A surface that mixes acidic side chains with hydrophobic ones poses a chemical problem: a binder has to cover the nonpolar groups without stranding the charged ones away from water. The target, a lipocalin-like domain-containing protein from Tenacibaculum, presented such a site, built mostly from strands. Every effect described here rested on a computed assessment of a predicted complex, so neither structures nor outcomes were measured.

Target sequence: MKKLVLALFLGLLTFTVKAQEVETILTSGKWFIESIQEKGEEPELASNKTDEWLVFSKDGKVEENHFGDSKTFSWTYDKSKKMIKLSGDETIFHRVIEISESKLIIELVEDLENSDDNLMITYIK

Starting nanobody (VHH): QVQLQESGGGLVQPGGSLRLSCAASGFTFSKYRMSWVRQAPGEGREWVSSITHKNGRTYYADSVKGRFTIARDNVKNTLYLLMDSLKSDDTAVYYCARQRGLLIYLSWGQGTQVTVSS

Folding the sequences together gives this model.
């Protein structure tokens, strides 16, 4: 009884912590671009990884830095769709494919009804 | 392989004009936002202008508004920067850059030198 209950509790805790941590992990530090992958193609490494980064803030702002110049956009996260909505001069959707303390893989969604042009983008911390 | 190759730079007097070109290959040009970024000697890179892929909206740094015009030709896979009323502060290496997402710079050309000097 005790060992079985402990194993179930640890399994539930691990799953719950991961599911509840998406926004916490997003807002936990700087995300540097690593690579992109077009559908059906090989991944392509980014050439300026250290000079380009994103910082998500809990107040609903995301800061984008390019070579020392920063811009701020708005973001929201839809947990049911695993979708980040980014708002500024245009609206962009990023579907979260994988997220951990060191890695974020998103699918850039330009047409919610057609995924043929979607990109996979990998960020690292 | 993604390739971006800039051309059209050179030496010009203040008040002169230049047209820069960037030939693109190895990717679907019409799917990407494209930008010009410049780097003056001893300085960091400075964003100059961007043009979107969907509807061709253009954006300019305040330092070049009214003087520079960005354009794209999706048939020839070429990006342009028309530079008028050039000043000595415009002296830099000009880079063509491929973007997507939140203006993340994915690929760069080798650059073309623009020198504005009397």
């Amino acid at each position: 009884m005790k060992k079985l209950v402990l194993a179930l509790f640890l399994g539930l805790l691990t799953f719950t912590v991961k599911a509840q941590e998406v926004e916490t992990i997003l807002t936990s530090g700087k995300w540097f671009i690593e690579s992109i992958q077009e559908k059906g193609e090989e991944p392509e490494l980014a050439s300026n990884k250290t000079d380009e980064w994103l910082v998500f803030s809990k107040d609903g702002k995301v800061e984008e830095n390019h070579f020392g110049d920063s811009k701020t956009f708005s973001w929201t996260y839809d947990k049911s769709k695993k979708m980040i909505k980014l708002s500024g001069d245009e609206t962009i959707f990023h579907r979260v494919i994988e997220i951990s303390e060191s890695k974020l893989i998103i699918e850039l969604v330009e047409d919610l009804e057609n995924s043929d042009d979607n990109l996979m983008i990998t960020y690292i911390k | 392989q993604v390739q971006l190759q800039e051309s059209g730079g050179g030496l010009v007097q203040p008040g002169g004009s230049l047209r820069l070109s960037c030939a693109a290959s190895g990717f679907t040009f019409s799917k990407y936002r494209m930008s010009w970024v410049r780097q003056a000697p001893g300085e960091g890179r400075e964003w100059v202008s961007s043009i979107t892929h969907k509807n061709g909206r253009t954006y300019y740094a305040d330092s070049v508004k009214g003087r520079f015009t960005i354009a794209r030709d999706n048939v020839k896979n070429t990006l342009y920067l028309l530079m008028d009323s050039l000043k000595s502060d415009d002296t830099a290496v000009y880079y063509c850059a491929r973007q997507r997402g939140l203006l993340i710079y994915l690929s760069w050309g080798q650059g073309t030198q623009v020198t504005v000097s009397s």

Numbering ran sequentially along each chain, not by an antibody scheme. At the start, the binder's CDR3 loop supplied most of the interface, helped by CDR1, CDR2 and the framework residues R45 and W108, which lay against target F67.

Round 1 made the swaps R57->Y + S107->E. In CDR2, R57 had no lasting partner, and in CDR3, S107 only grazed target S47. With these swapped in, the nanobody ended up a weaker predicted binder. It could not be placed reliably on the target, so no contacts explained the loss.

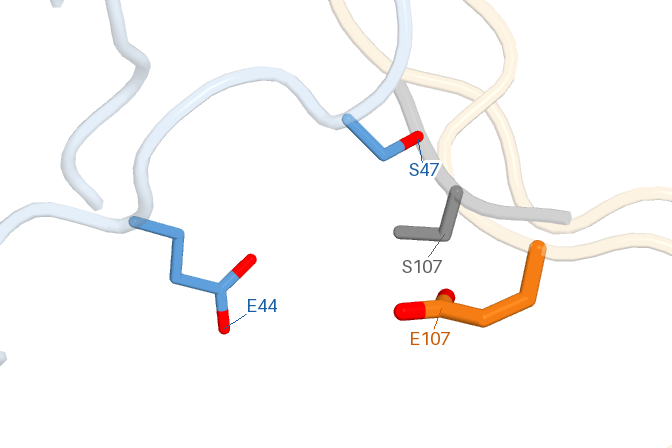
S107->E is shown near target E44 and S47, with the old side chain gray, the new one orange and target residues blue. These views use one predicted model apiece and draw its polar contacts as dashes; the text follows the consensus of the predictions, so the two can differ.

Round 2 tried R98->K + G101->E in CDR3. R98 had formed a salt bridge with target E44, and G101 had brushed target I92 and L108. Basically, the pair pushed predicted binding downward. No dependable pose emerged, though a carboxylate beside those hydrophobic residues may have been costly.

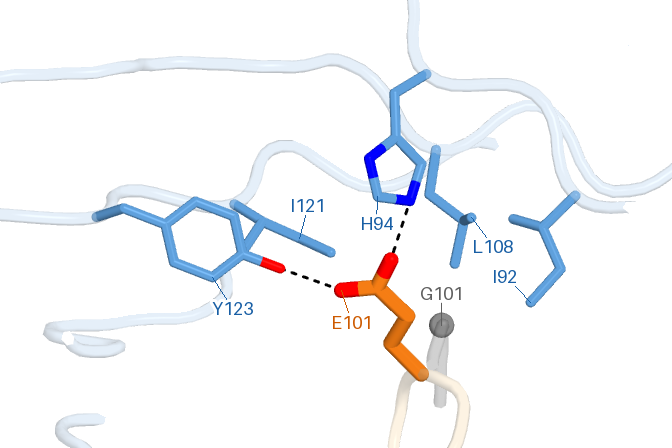
G101->E is shown among target I92, H94, L108 and I121.

Round 3 changed the binder by R98->Y + R100->H. R98 had paired with target E44, while R100 had bridged to target E110, hydrogen-bonded to the target's D117 backbone and leaned on its L108 and L119. What followed for modelled binding was impairment. The placement was too uncertain to blame either swap.

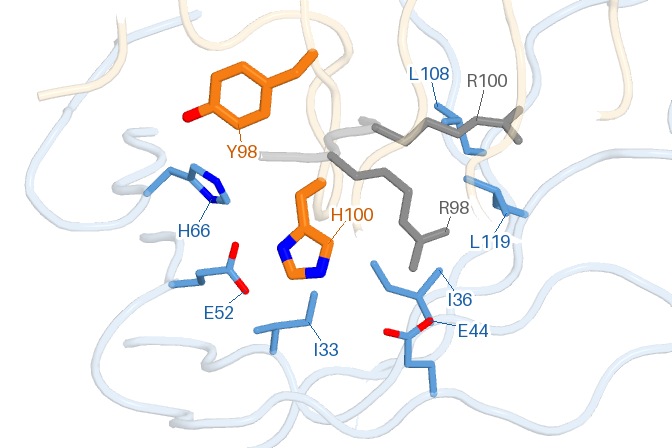
R98->Y + R100->H are shown with target E44, L108 and L119.

Round 4 introduced L103->N + I104->H in CDR3, where L103 had rested on target E64 and I104 on target Y123. The variant ended up weaker in the prediction. Trading nonpolar side chains for polar ones may have hurt, but there was no trustworthy pose to check.

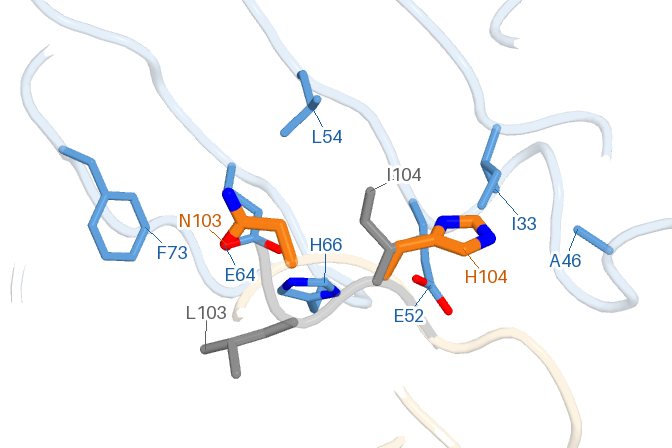
L103->N + I104->H are laid onto the earlier design's pose, near target I33, E64 and H66.

Round 5 replaced the same two residues, the partners of target E64 and Y123, through L103->G + I104->P. This pushed predicted binding sharply upward, and the variant became the current lead. The G103 backbone hydrogen-bonded to target H66, and P104 nestled among target I33, I36, H66, L119 and I121. Framework W47 also gained a backbone-to-backbone hydrogen bond with target F67. Flexible glycine beside rigid proline probably let the loop turn onto this hydrophobic patch, although the credit belonged to the pair.

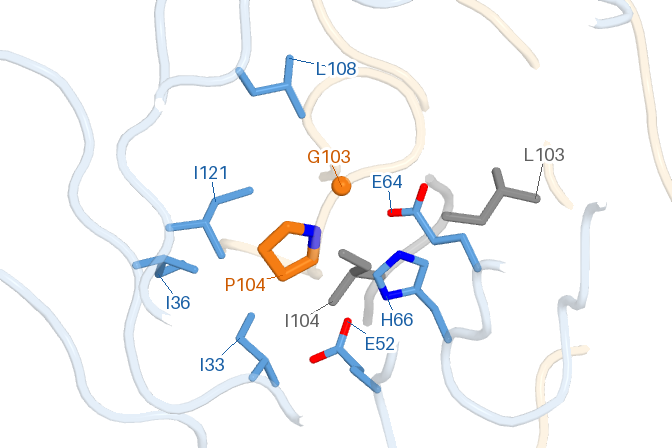
L103->G + I104->P are shown with target I33, I36, H66 and I121.

Round 6 applied R33->Q + Y105->W. In CDR1, R33 had formed salt bridges with target D69 and E90, despite the target's positive K71 nearby. In CDR3, Y105 had touched target H66 and F67 and bonded through its backbone to target E52. Severe impairment of computed binding followed. Q33 had no lasting partner, while W105 kept the old contacts. The pose shifted and binder W47 left target F67, perhaps because the arginine had anchored that side.

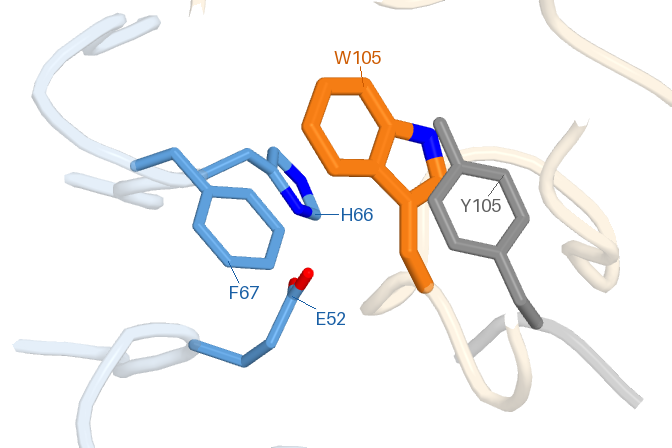
Y105->W is shown beside target E52, H66 and F67.

Round 7 combined Y32->R + R33->H in CDR1. Y32 had just reached target E38, next to R33 with its bridges to target D69 and E90. The swaps left a weaker predicted binder. R32 formed salt bridges with target E38 and D117, but H33 only skimmed target E90, and binder R100 lost its bridge to D117. New ion pairs apparently did not repay those given up.

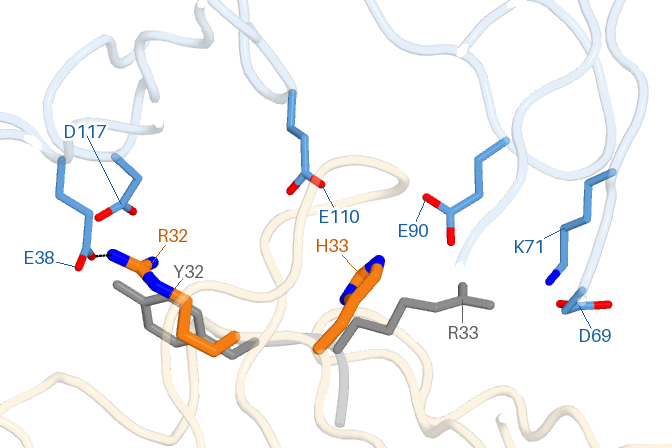
Y32->R + R33->H are shown with target E38, D69, E90 and D117.

Round 8 tested R100->K + Y105->F. R100 had bridged to target E110 and D117 and touched target L119, while Y105 had lain against target H66 and F67. The pair moved modelled binding upward and was carried forward. K100 kept the bridge to target E110 and the bond to the D117 backbone, and F105 preserved the tyrosine's contacts. The hydroxyl seemed dispensable, but the contacts did not explain the gain.

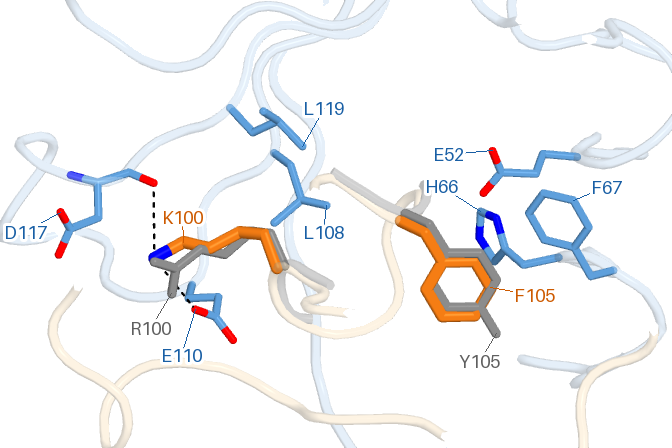
R100->K + Y105->F are shown with target H66, F67, E110 and D117.

Round 9 changed CDR3 by L102->Y alone. The leucine had touched target K71, F73 and E90, with a backbone hydrogen bond to target H66. What followed was a large enhancement of predicted binding, making this the current lead. Y102 hydrogen-bonded to the target backbone at E64, D69 and K71, and fitted against those residues and target H66, F73 and I92. A broad ring with a polar tip probably suited this mixed pocket, outweighing losses that included the bridge from binder K31 to target D117.

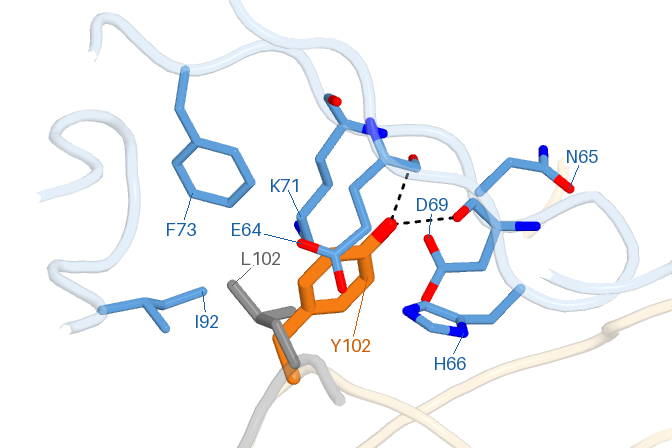
L102->Y is shown among target E64, H66, D69, K71, F73 and I92.

Round 10 made the swaps Y102->N + G103->Q. Y102 had occupied that pocket, and G103 had lightly touched target E52, E64, H66 and L108. The nanobody ended up a far weaker predicted binder. N102 made only a backbone hydrogen bond to target H66, and Q103 bonded to target H94. Losing the ring's packing likely contributed, though the two effects could not be separated.

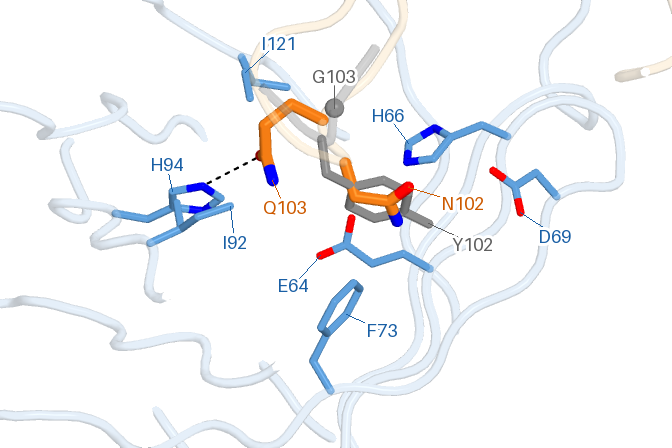
Y102->N + G103->Q are shown with target H66, F73, I92 and H94.

Round 11 tried P104->K, where proline had sat among target I33, I36, H66, L119 and I121. Basically, it drove computed binding steeply downward. K104 gained a salt bridge with target E64 and touched target L108, L119 and I121, but left the rest of the patch. Binder R33 and R57 lost their bridges to target E90 and D89. A long, charged chain seemed a poor substitute for a compact ring that restrained the loop.

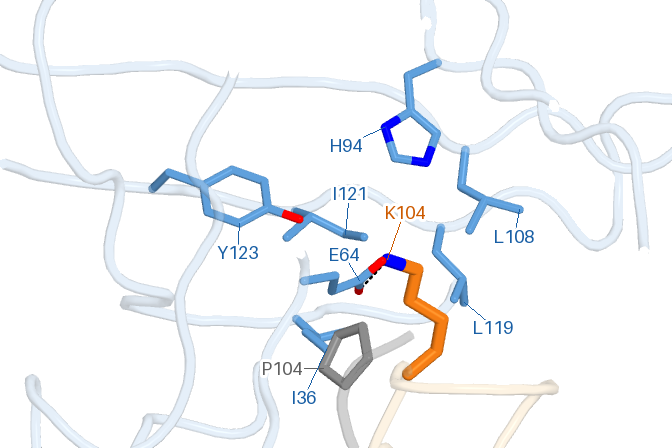
P104->K is shown with target I36, E64, L108, L119 and I121.

Round 12 altered the binder by Y102->E + G103->I. The tyrosine had bonded to the target backbone, and the glycine had made only glancing contacts. A large predicted impairment followed. E102 hydrogen-bonded to the backbone of target D89 and E90 but sat near their negative charges, while I103 met target L54, E64 and F73. Binder W47 lost its hold on target F67. Repulsion and added bulk may both have disturbed the fit.

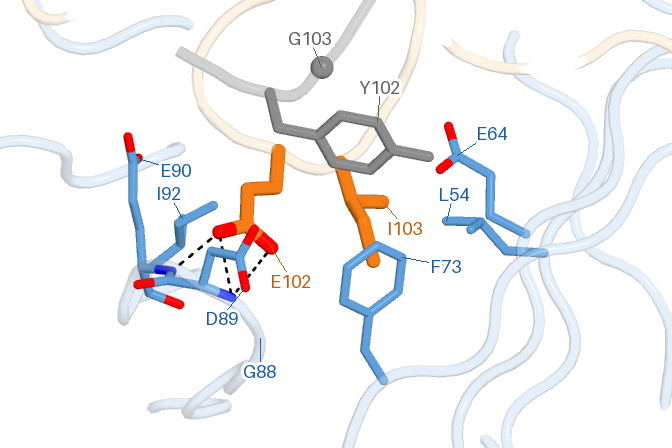
Y102->E + G103->I are shown with target L54, E64, F73, D89 and E90.

Round 13 restored two starting residues with P104->I + F105->Y. P104 had covered the hydrophobic patch, and F105 had touched target F67 and bonded through its backbone to target E52. The result was a much weaker binder in the model. I104 reached target I36, L119 and I121 but missed I33 and H66, while Y105 touched target H66 and F67 without the E52 bond. Hydrophobicity at 104 was perhaps insufficient without proline's shape.

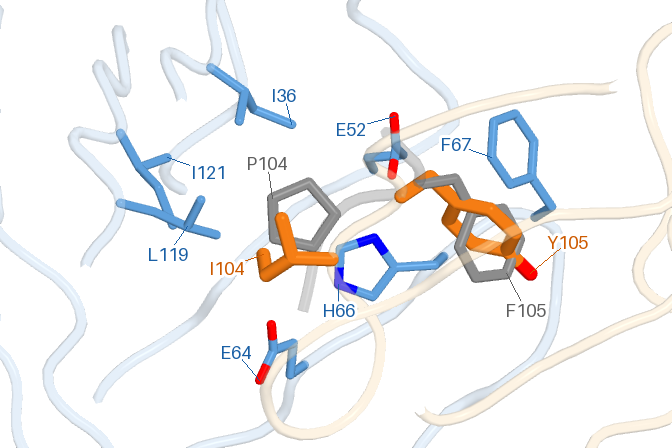
P104->I + F105->Y are shown with target I36, E52, F67, L119 and I121.

Round 14 brought in G103->I + P104->I, replacing the lightly engaged glycine and the proline on the hydrophobic patch. These pushed expected binding far downward. I103 contacted target E64, H66 and I92, but I104 again covered less of the patch, and binder Y102 lost its bond to the target's E64 backbone. Two branched residues probably could not reproduce the glycine-proline turn.

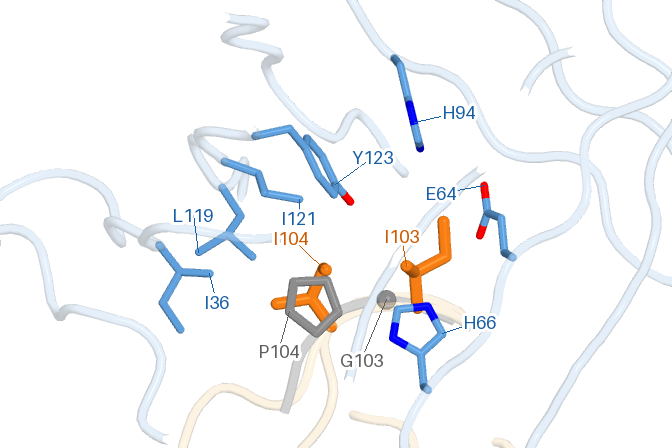
G103->I + P104->I are shown with target I36, E64, H66, L119 and I121.

Round 15 changed the binder by R57->H + K100->Q. In the current lead, these residues had formed salt bridges with target D89 and E110, respectively. Essentially no net effect on predicted binding followed, and the swaps were not kept. H57 had no stable partner. Q100 hydrogen-bonded to target E110 and the D117 backbone, and binder K31 regained its bridge to D117. These bonds may have compensated for the lost charges.

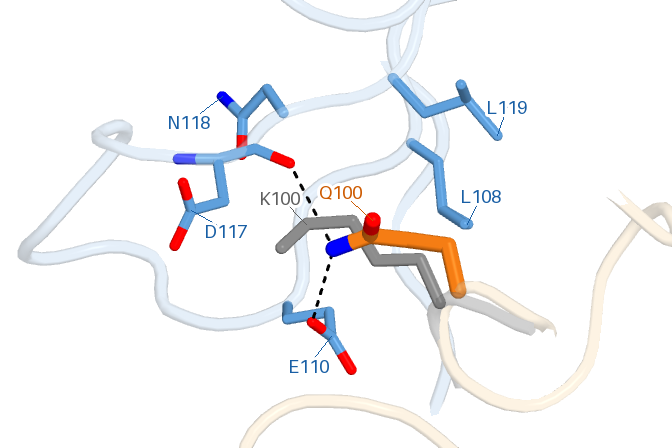
K100->Q is shown with target L108, E110, D117 and L119.

Round 16 paired Y59->N + L106->D. In CDR2, Y59 had grazed target K71, D89 and E90, and in CDR3, L106 had rested against target I36, E38 and L119. With both swapped in, the nanobody was predicted to bind more weakly. N59 only brushed target K71, while D106 lost the leucine's packing and lay near the like charge of target E38. That mismatch was a plausible cause, though it was not isolated.

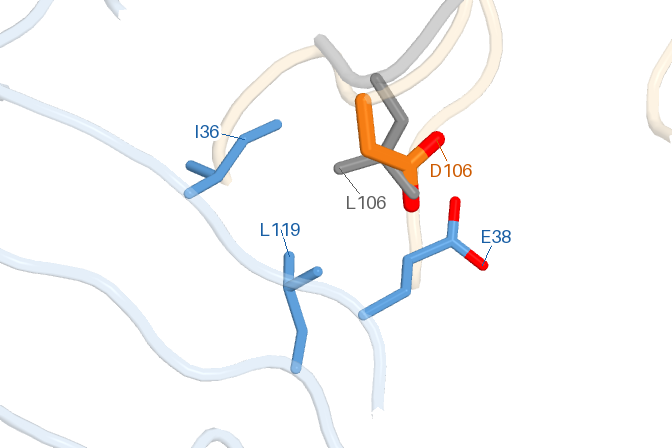
L106->D is shown beside target I36, E38 and L119.

Round 17 tested Y102->E alone, replacing the residue that had bonded to the target backbone at E64, D69 and K71. It pushed modelled binding downward. E102 touched target K71 and F73 and made a backbone bond to target H66, but lacked the tyrosine's hydrogen bonds and approached the negative target D89. Poorer filling and repulsion probably both counted. The loss was milder than in round 12, suggesting that G103->I had added its own cost there.

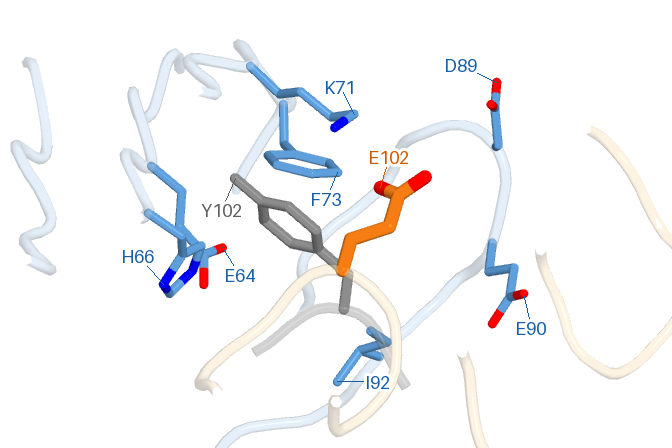
Y102->E is shown with target H66, K71, F73, D89 and E90.

The best design overall carried R100->K + L102->Y + L103->G + I104->P + Y105->F. It was predicted to bind far better than the start, with a confidently modelled interface.

Final sequence: QVQLQESGGGLVQPGGSLRLSCAASGFTFSKYRMSWVRQAPGEGREWVSSITHKNGRTYYADSVKGRFTIARDNVKNTLYLLMDSLKSDDTAVYYCARQKGYGPFLSWGQGTQVTVSS

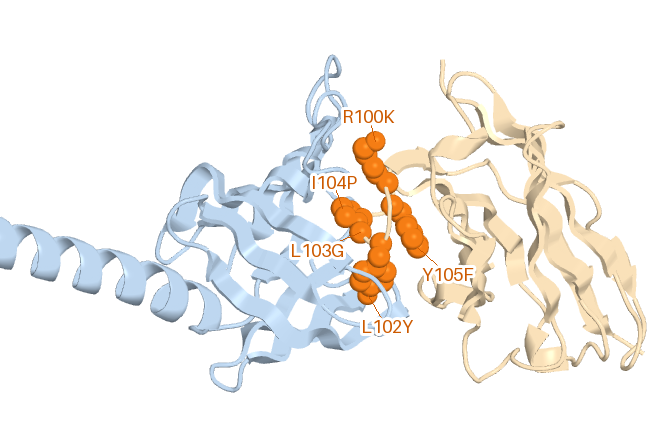
The final complex is shown with the target pale blue, the binder pale orange and the side chains that differ from the start as orange spheres.

Against this target, the predictions favored an interface centered on binder positions 102 to 104. Tyrosine at 102 combined ring packing with hydrogen bonds to the target backbone, and proline at 104 covered the hydrophobic patch. Single swaps supported both, whereas glycine at 103, the likely hinge, was only ever changed alongside a neighbor. Beside this core, the favored design had an aromatic ring at 105 against target F67, which framework R45, W47 and W108 also touched, and a nonpolar side chain at 106.

Toward the target's acids, the predictions favored keeping binder R33 and R98, though only paired swaps tested them. Position 100 accepted lysine or, together with a swap at 57, glutamine, so a polar side chain able to reach target E110 appeared sufficient. The predictions disfavored acidic residues at 102 and probably 106, bulk at 103, and giving up the proline at 104, even in exchange for a new salt bridge.